Designing a minibinder against a Spirochaetota STAS/SEC14 domain-containing protein

The binder covers a largely helical surface on its target, a STAS/SEC14 domain-containing protein from Spirochaetota. Aromatic and aliphatic side chains form a greasy patch there, bordered by charged residues and a loop with accessible backbone.

Target sequence: MGVQWIEIKGKKILYVDYRGVTKTEDSLKILREAIEIERASAGGLLLLQNYEGTHANEEFVAEIKRLGAEVSDKLAKNAVVGLSGIKKIFLSAYVRFSGEKVLRSFNTEAEAHDWLVL

Starting binder, 93 residues: SKEEKYEEFQKKVDKLKKDNKKEGLILEVKEISESEVKELLSLKQISPNIYQMEVPVLDKYFRVRLKGNDPNLEEKAKKVVSDILLFLILNFD

Structure prediction before any mutation:
């Protein structure tokens, strides 16, 4: 739970883990901490987000949309794990329509790691 | 409950309708039966001034249409459906 740096095959990845968070205010704190790090980045950032077992409300959705737009240019890759089957299909469609080419979902962190370090 | 989630979806739709009306566009969202679905999650131009996508929401299906005489209608339709999809990814199970 929380925000940390991890290293996979010599590459630094920002890991944002929402698992076990039960209150929206705590999810927002995690989001805002991650955004501060992204905002301070020179660019080319590799991001991994774990949403397993999470259920966001409209407040979180609005904030991630607003803040994510501010730092989108900082990300080279944005990997998401922990989405249910239908949500992965929605994300694939979202990428097609929004043009957010750096955003991709995976079934496992291992698969996300492989993609992130390519 | 599903009923509460459909109400949240309707609130999102109502907000999108208001936002697009300010730009001279009409957003229509209609529940359709499974038998009426032709191709889910595909954005199609069904006439010069109408873009459509069919989307599953829980155990129901909805037809989303953005209508207007706007040279950027395709881009605006993509924005609308992207917003709906992001809402569904983050708000629903």

All structures and outcomes here are predicted by computation, and none is measured.

The binder's second helix lies against target F90, Y94 and F97, and its end reaches target H55, A56 and E58. Substitutions always refer to the binder. Each variant is built on the running best, initially the starting design, and compared with it; only improvements are carried forward.

What happens with L41M+V81M?

Result: The variant ranks far worse. In a binder loop, M41 keeps leucine's backbone hydrogen bond to target R96 but shifts its packing from target F90 and A93 to I89 and F90. On the second helix, M81 meets target F97 as valine does. The longer, more flexible chains may fit less snugly.

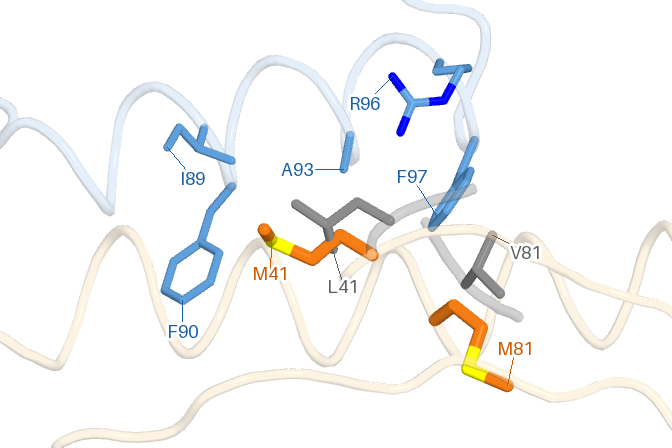
L41M+V81M beside target I89, F90, A93, R96 and F97, with old side chains gray, new ones orange and target residues blue. Here and below, any dashes link polar atoms that lie close in one sampled model; the text counts only contacts that most of the models share.

How does L88W+L90I fare, near the end of the second helix?

Result: The modelled interface deteriorates sharply. Position 88 still rests on target F90. Binder I90 keeps contact with target V61 but lacks leucine's backbone-to-backbone hydrogen bond with target A56. Branching close to the backbone may displace the helix end, though the bulky tryptophan could also contribute.

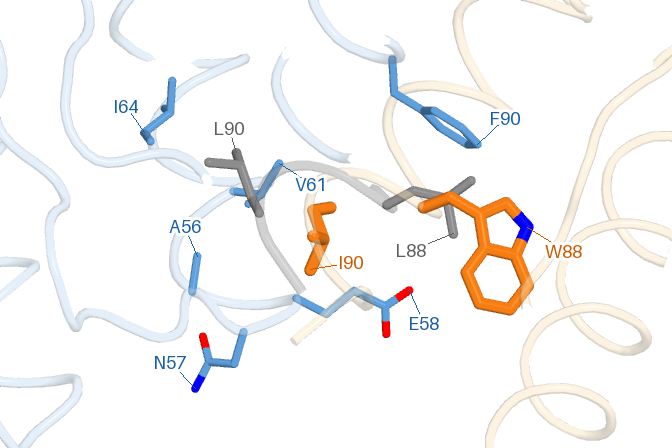
L88W+L90I with target A56, N57, V61 and F90.

What does K78Y+L85W do on the same helix?

Result: It ranks far worse, and the binder cannot be placed reliably. Binder K78 only grazes target F97, whereas binder L85 nestles among target F90, A93, Y94 and F97. Tryptophan is plausibly too large for that space.

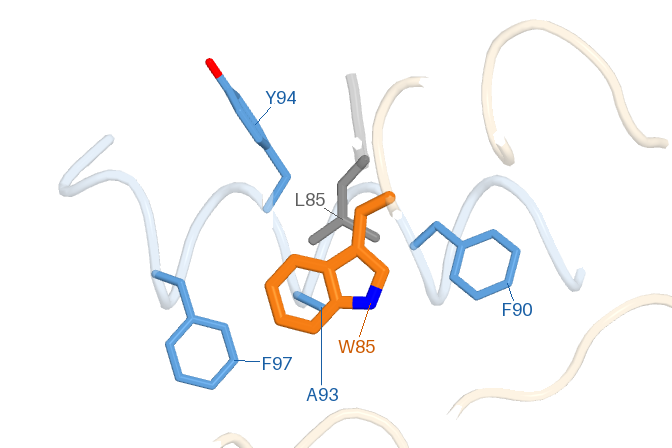
L85W among target F90, A93, Y94 and F97.

What follows from I89R+D93N?

Result: The ranking is much worse, with no dependable binding geometry. Originally, binder I89 lies against target L83, F90 and L91, and the binder's terminal D93 hydrogen-bonds to target H55. Burying a charged arginine among hydrophobic residues is a likely cost.

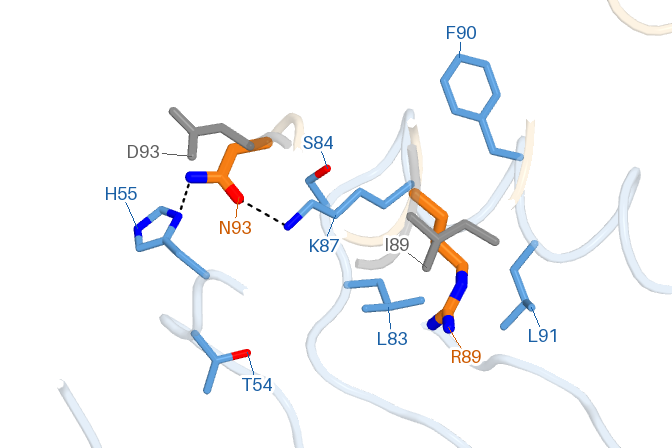
I89R+D93N near target H55, L83, F90 and L91.

How does L43Y+D83L compare?

Result: This variant ranks far worse. Binder loop position 43 contacts target F97 with either side chain. On the second helix, leucine cannot make aspartate's salt bridge to target K65, and hydrogen bonds to target H55 and E58 also disappear. Losing the charge pair may explain part of the drop.

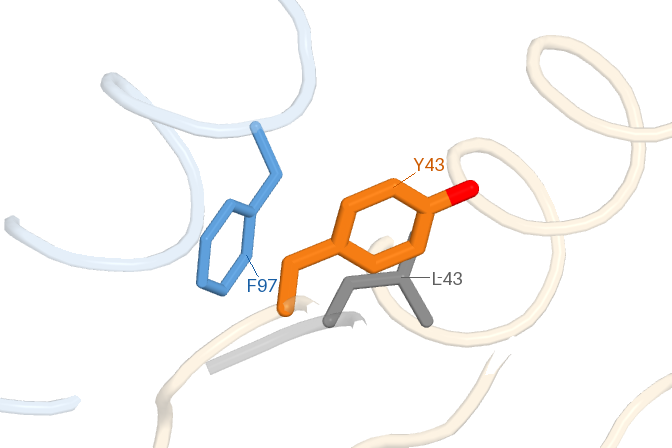
L43Y beside target F97.

What is the effect of F87P+L90A?

Result: The modelled interface deteriorates. Binder position 87 loses its packing against target E58, while position 90 loses its hydrogen bond to target A56 and scarcely reaches target V61. Proline lacks the amide hydrogen a helix uses and alanine fills little space, so either could loosen this turn.

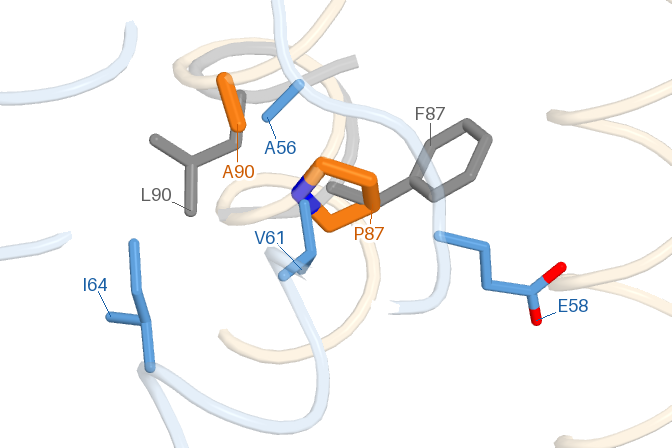
F87P+L90A with target A56, E58, V61 and I64.

Where does L88M+L90T rank?

Result: Worse than the running best. Binder M88 and T90 preserve the leucines' contacts with target F90 and V61, respectively, but the backbone bond to target A56 is again missing. Threonine, smaller and less suited to helices, may hold the backbone less well.

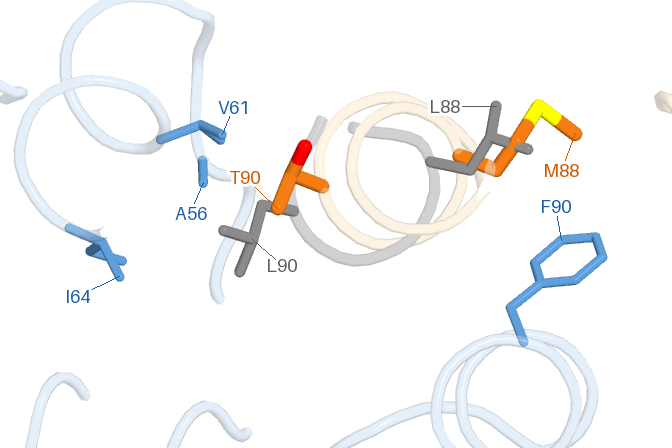
L88M+L90T near target A56, V61, I64 and F90.

And L88Y+L90W, at the same positions?

Result: The modelled interface deteriorates greatly. Binder Y88 stays on target F90, and binder W90 spreads across target Y51, A56 and V61 without the backbone bond to A56. Broader aromatic contact apparently does not ensure a better fit.

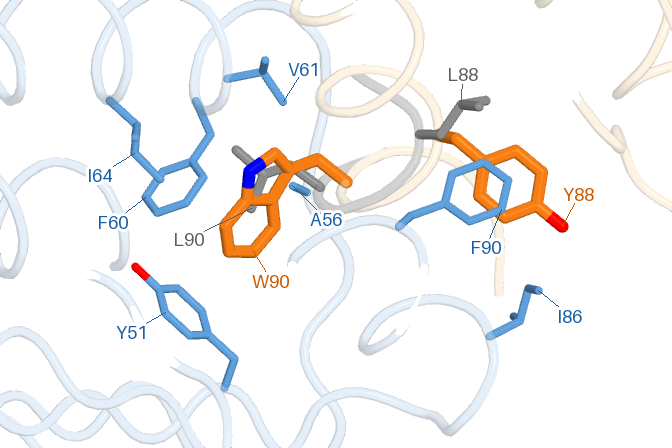
L88Y+L90W with target Y51, A56, V61 and F90.

What comes of F87R+F92L?

Result: The modelled interface improves, and this variant becomes the running best. On the second helix, R87 lies against target E58 as phenylalanine does, but adds a salt bridge. In the binder's tail, L92 retains the backbone hydrogen bond to target K87, and binder I89 gains contact with target Y94. Pairing opposite charges is a plausible reason, although neither substitution is tested alone.

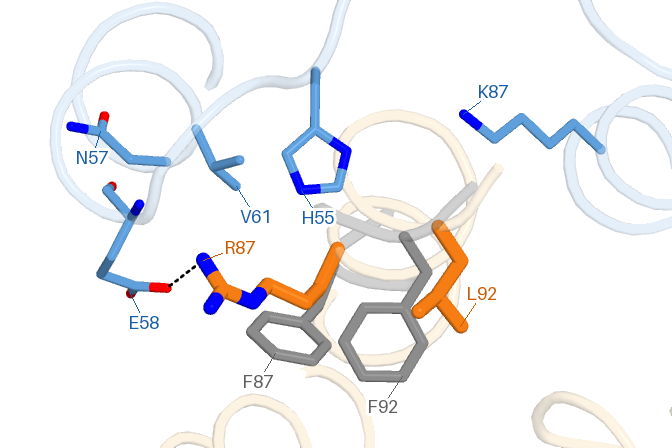
F87R+F92L beside target H55, N57, E58 and K87.

With those substitutions in place, what does S82Y+D93Q do?

Result: It ranks far worse, leaving the binder's position uncertain. In the running best, binder S82 tucks against target Y94 and hydrogen-bonds to the backbone of target S98, while binder D93 bonds to target H55. Tyrosine probably crowds the close approach that serine allows between the helices.

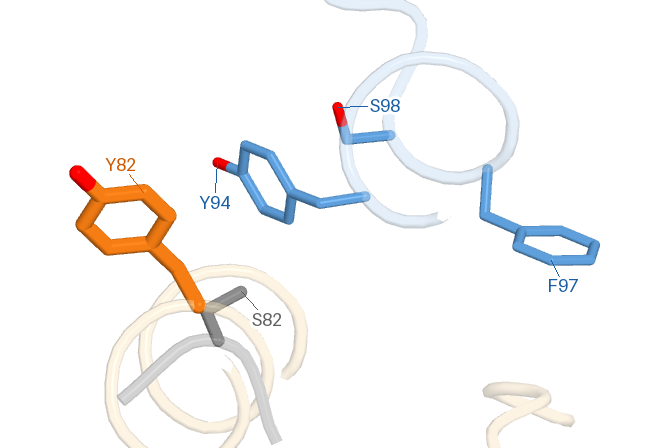
S82Y with target Y94, F97 and S98.

How does L41G+L88I turn out?

Result: The ranking is much worse, and no trustworthy complex emerges. Both original leucines touch target F90, and binder L41 also covers target A93. Glycine removes that side chain and may loosen the loop, while isoleucine alters the shape presented by the helix.

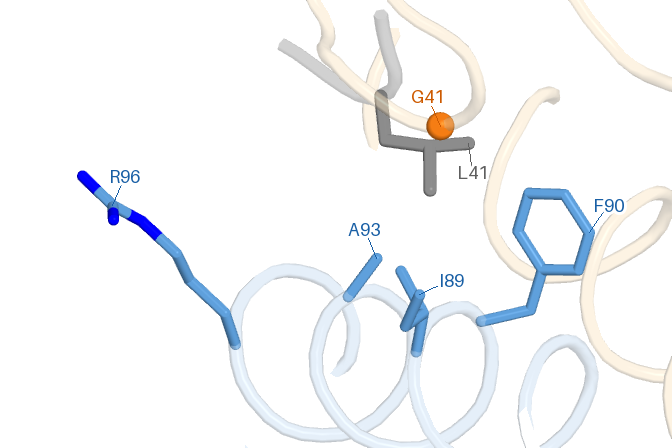
L41G near target I89, F90, A93 and R96.

What about V81S+L86F, both on the second helix?

Result: The modelled interface deteriorates severely. Position 81 still meets target F97, now with a polar side chain. Binder F86 adds target I64 to leucine's contacts with target V61, K65 and Y94, but binder S82 loses its hydrogen bond to target S98. The larger ring may push the helix out of position.

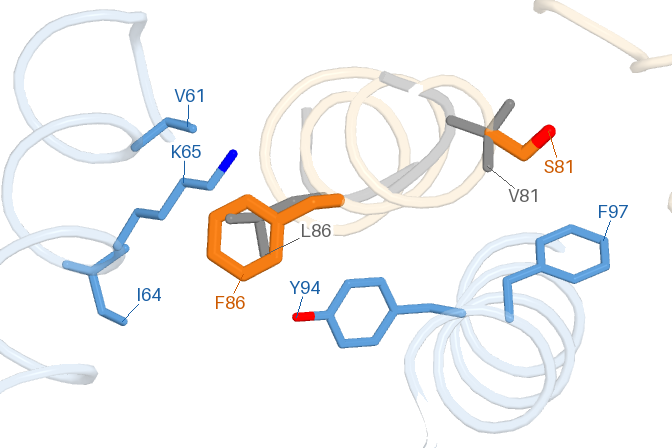
V81S+L86F among target V61, I64, K65, Y94 and F97.

How does the design respond to S82D+R87S?

Result: It ranks worse. Binder D82 lies against target Y94, F97 and S98 without serine's hydrogen bond, and binder S87 replaces the salt bridge to target E58 with a hydrogen bond. Both a carboxylate beside aromatic rings and the lost charge pair could be costly.

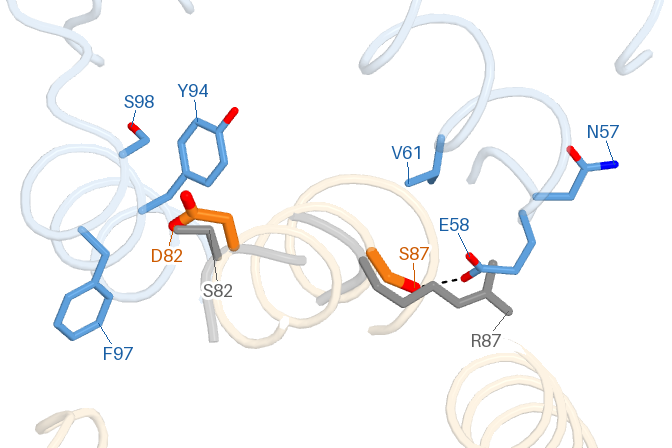
S82D+R87S with target E58, Y94, F97 and S98.

What do the loop substitutions E39N+L41M bring?

Result: The modelled interface deteriorates. Binder position 39 has no consistent target contact before or after. Methionine at 41 again trades target A93 for target I89, suggesting that leucine's branched tip suits this spot better.

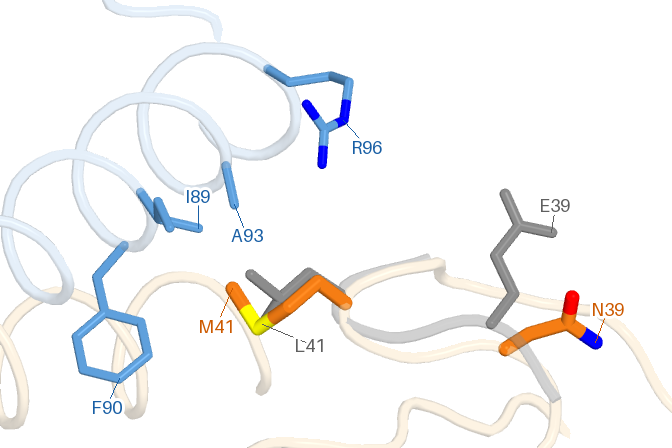
E39N+L41M with target I89, F90, A93 and R96.

What is predicted for L85W+L92E?

Result: A far worse ranking, with no reliable placement of the binder. Tryptophan again replaces the leucine enclosed by target F90, A93, Y94 and F97, supporting the idea of crowding. Glutamate might also disturb the tail, where binder L92 bonds through its backbone to target K87.

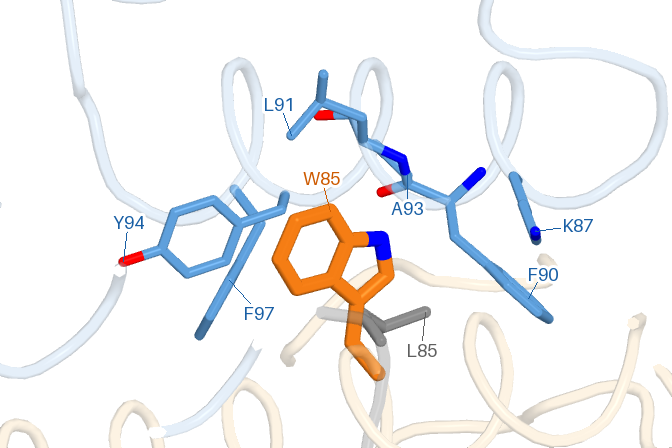
L85W beside target K87, F90, A93, Y94 and F97.

How does L85M+L92E perform?

Result: This variant also ranks far worse than the running best. Binder M85 keeps leucine's other partners but loses target F97. Binder E92 gives up the bond to target K87 and merely brushes target H55 and A56. Despite the opposite charges, no salt bridge forms with that lysine.

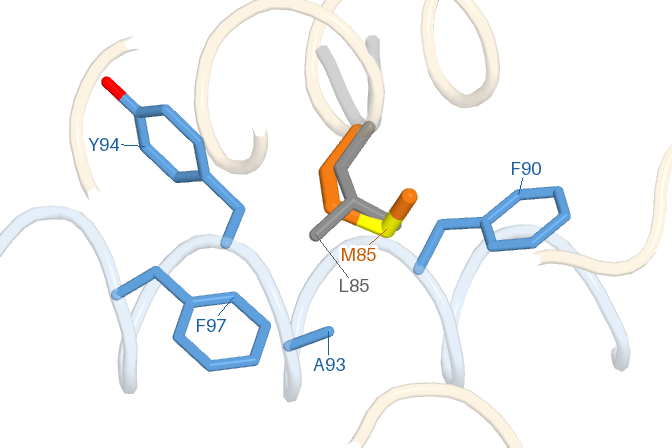
L85M among target F90, A93, Y94 and F97.

What changes with L88I+N91A?

Result: The modelled interface deteriorates steeply. Binder I88 remains on target F90, but at the helix end A91 loses asparagine's backbone hydrogen bond to target H55 and hardly reaches target A56. Binder L90 also loses contact with target Y51, which suggests a shifted final turn.

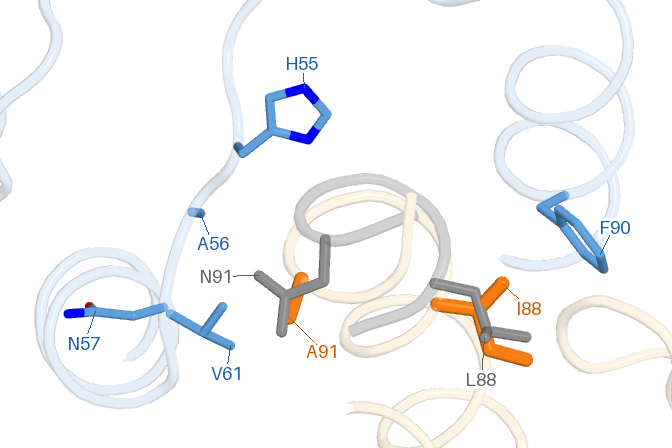
L88I+N91A near target H55, A56, N57 and F90.

Where does L41F+P56V land?

Result: It ranks far worse. Binder F41 keeps leucine's contacts and adds target I89, while V56, on the binder's third strand, touches target F90 as proline does. These local contacts do not explain the drop, though binder L92 loses its bond to target K87.

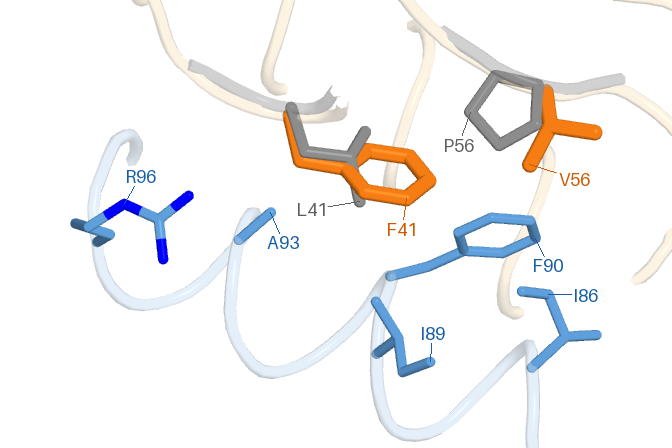
L41F+P56V with target I86, I89, F90, A93 and R96.

What happens with K12S+I26T?

Result: The variant ranks better and becomes the running best. On the binder's first helix, K12 sits near the like-charged target K65 in the starting design and forms a salt bridge with target E58 after F87R+F92L. Serine hydrogen-bonds to E58 instead. Position 26, on the first strand, makes no lasting target contact either way. Removing lysine may ease crowding of positive charge, but binder R87 now approaches target K65, so the contacts leave the cause unsettled.

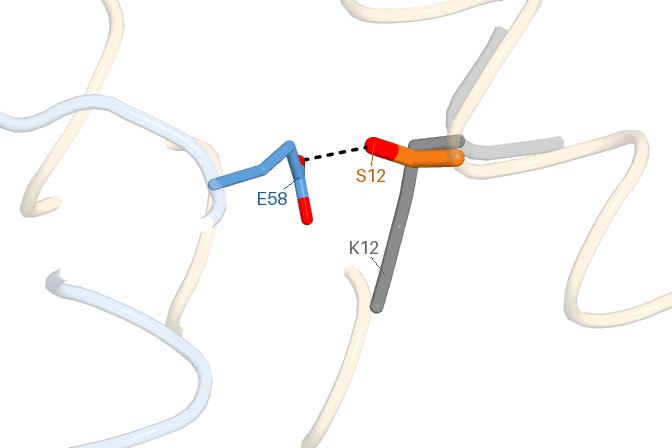
K12S beside target E58.

The overall best design carries K12S+I26T+F87R+F92L. It ranks far better than the start, and its interface is predicted with confidence.

Final sequence: SKEEKYEEFQKSVDKLKKDNKKEGLTLEVKEISESEVKELLSLKQISPNIYQMEVPVLDKYFRVRLKGNDPNLEEKAKKVVSDILLRLILNLD

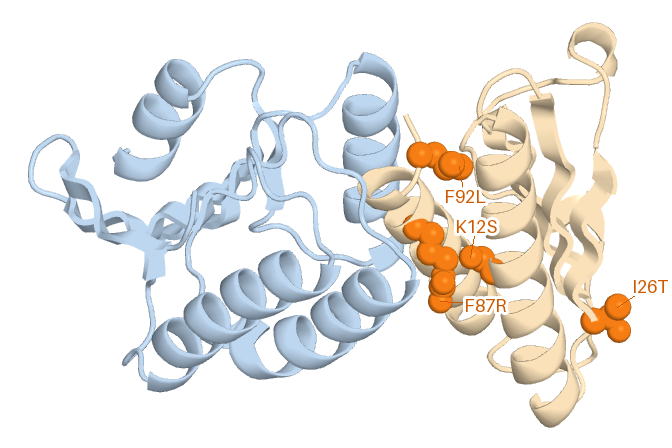
The final complex, with the target pale blue, the binder pale orange and the side chains of K12S+I26T+F87R+F92L as orange spheres.

The predictions favor moderately sized hydrophobic side chains over target F90, Y94 and F97: binder V81, L85, L86, L88 and I89, supported by L41, L43, M53 and P56. They also favor a small hydrogen-bonding serine at binder position 82 and leucine at 90, whose backbone bond to target A56 vanishes with every replacement tried. At the polar rim, the preferred arrangement has binder R87, S12 and N91 around target E58, binder D83 paired with target K65, and binder D93 and the backbone of L92 engaging target K87.

Because substitutions come in pairs, individual effects remain inferences. Still, the predictions argue against bulky rings at binder positions 82, 85 and 86, charge at 82, 89 and 92, removing the acid at 83, and replacing leucine at 41, 85, 88 or 90, even with another hydrophobic residue.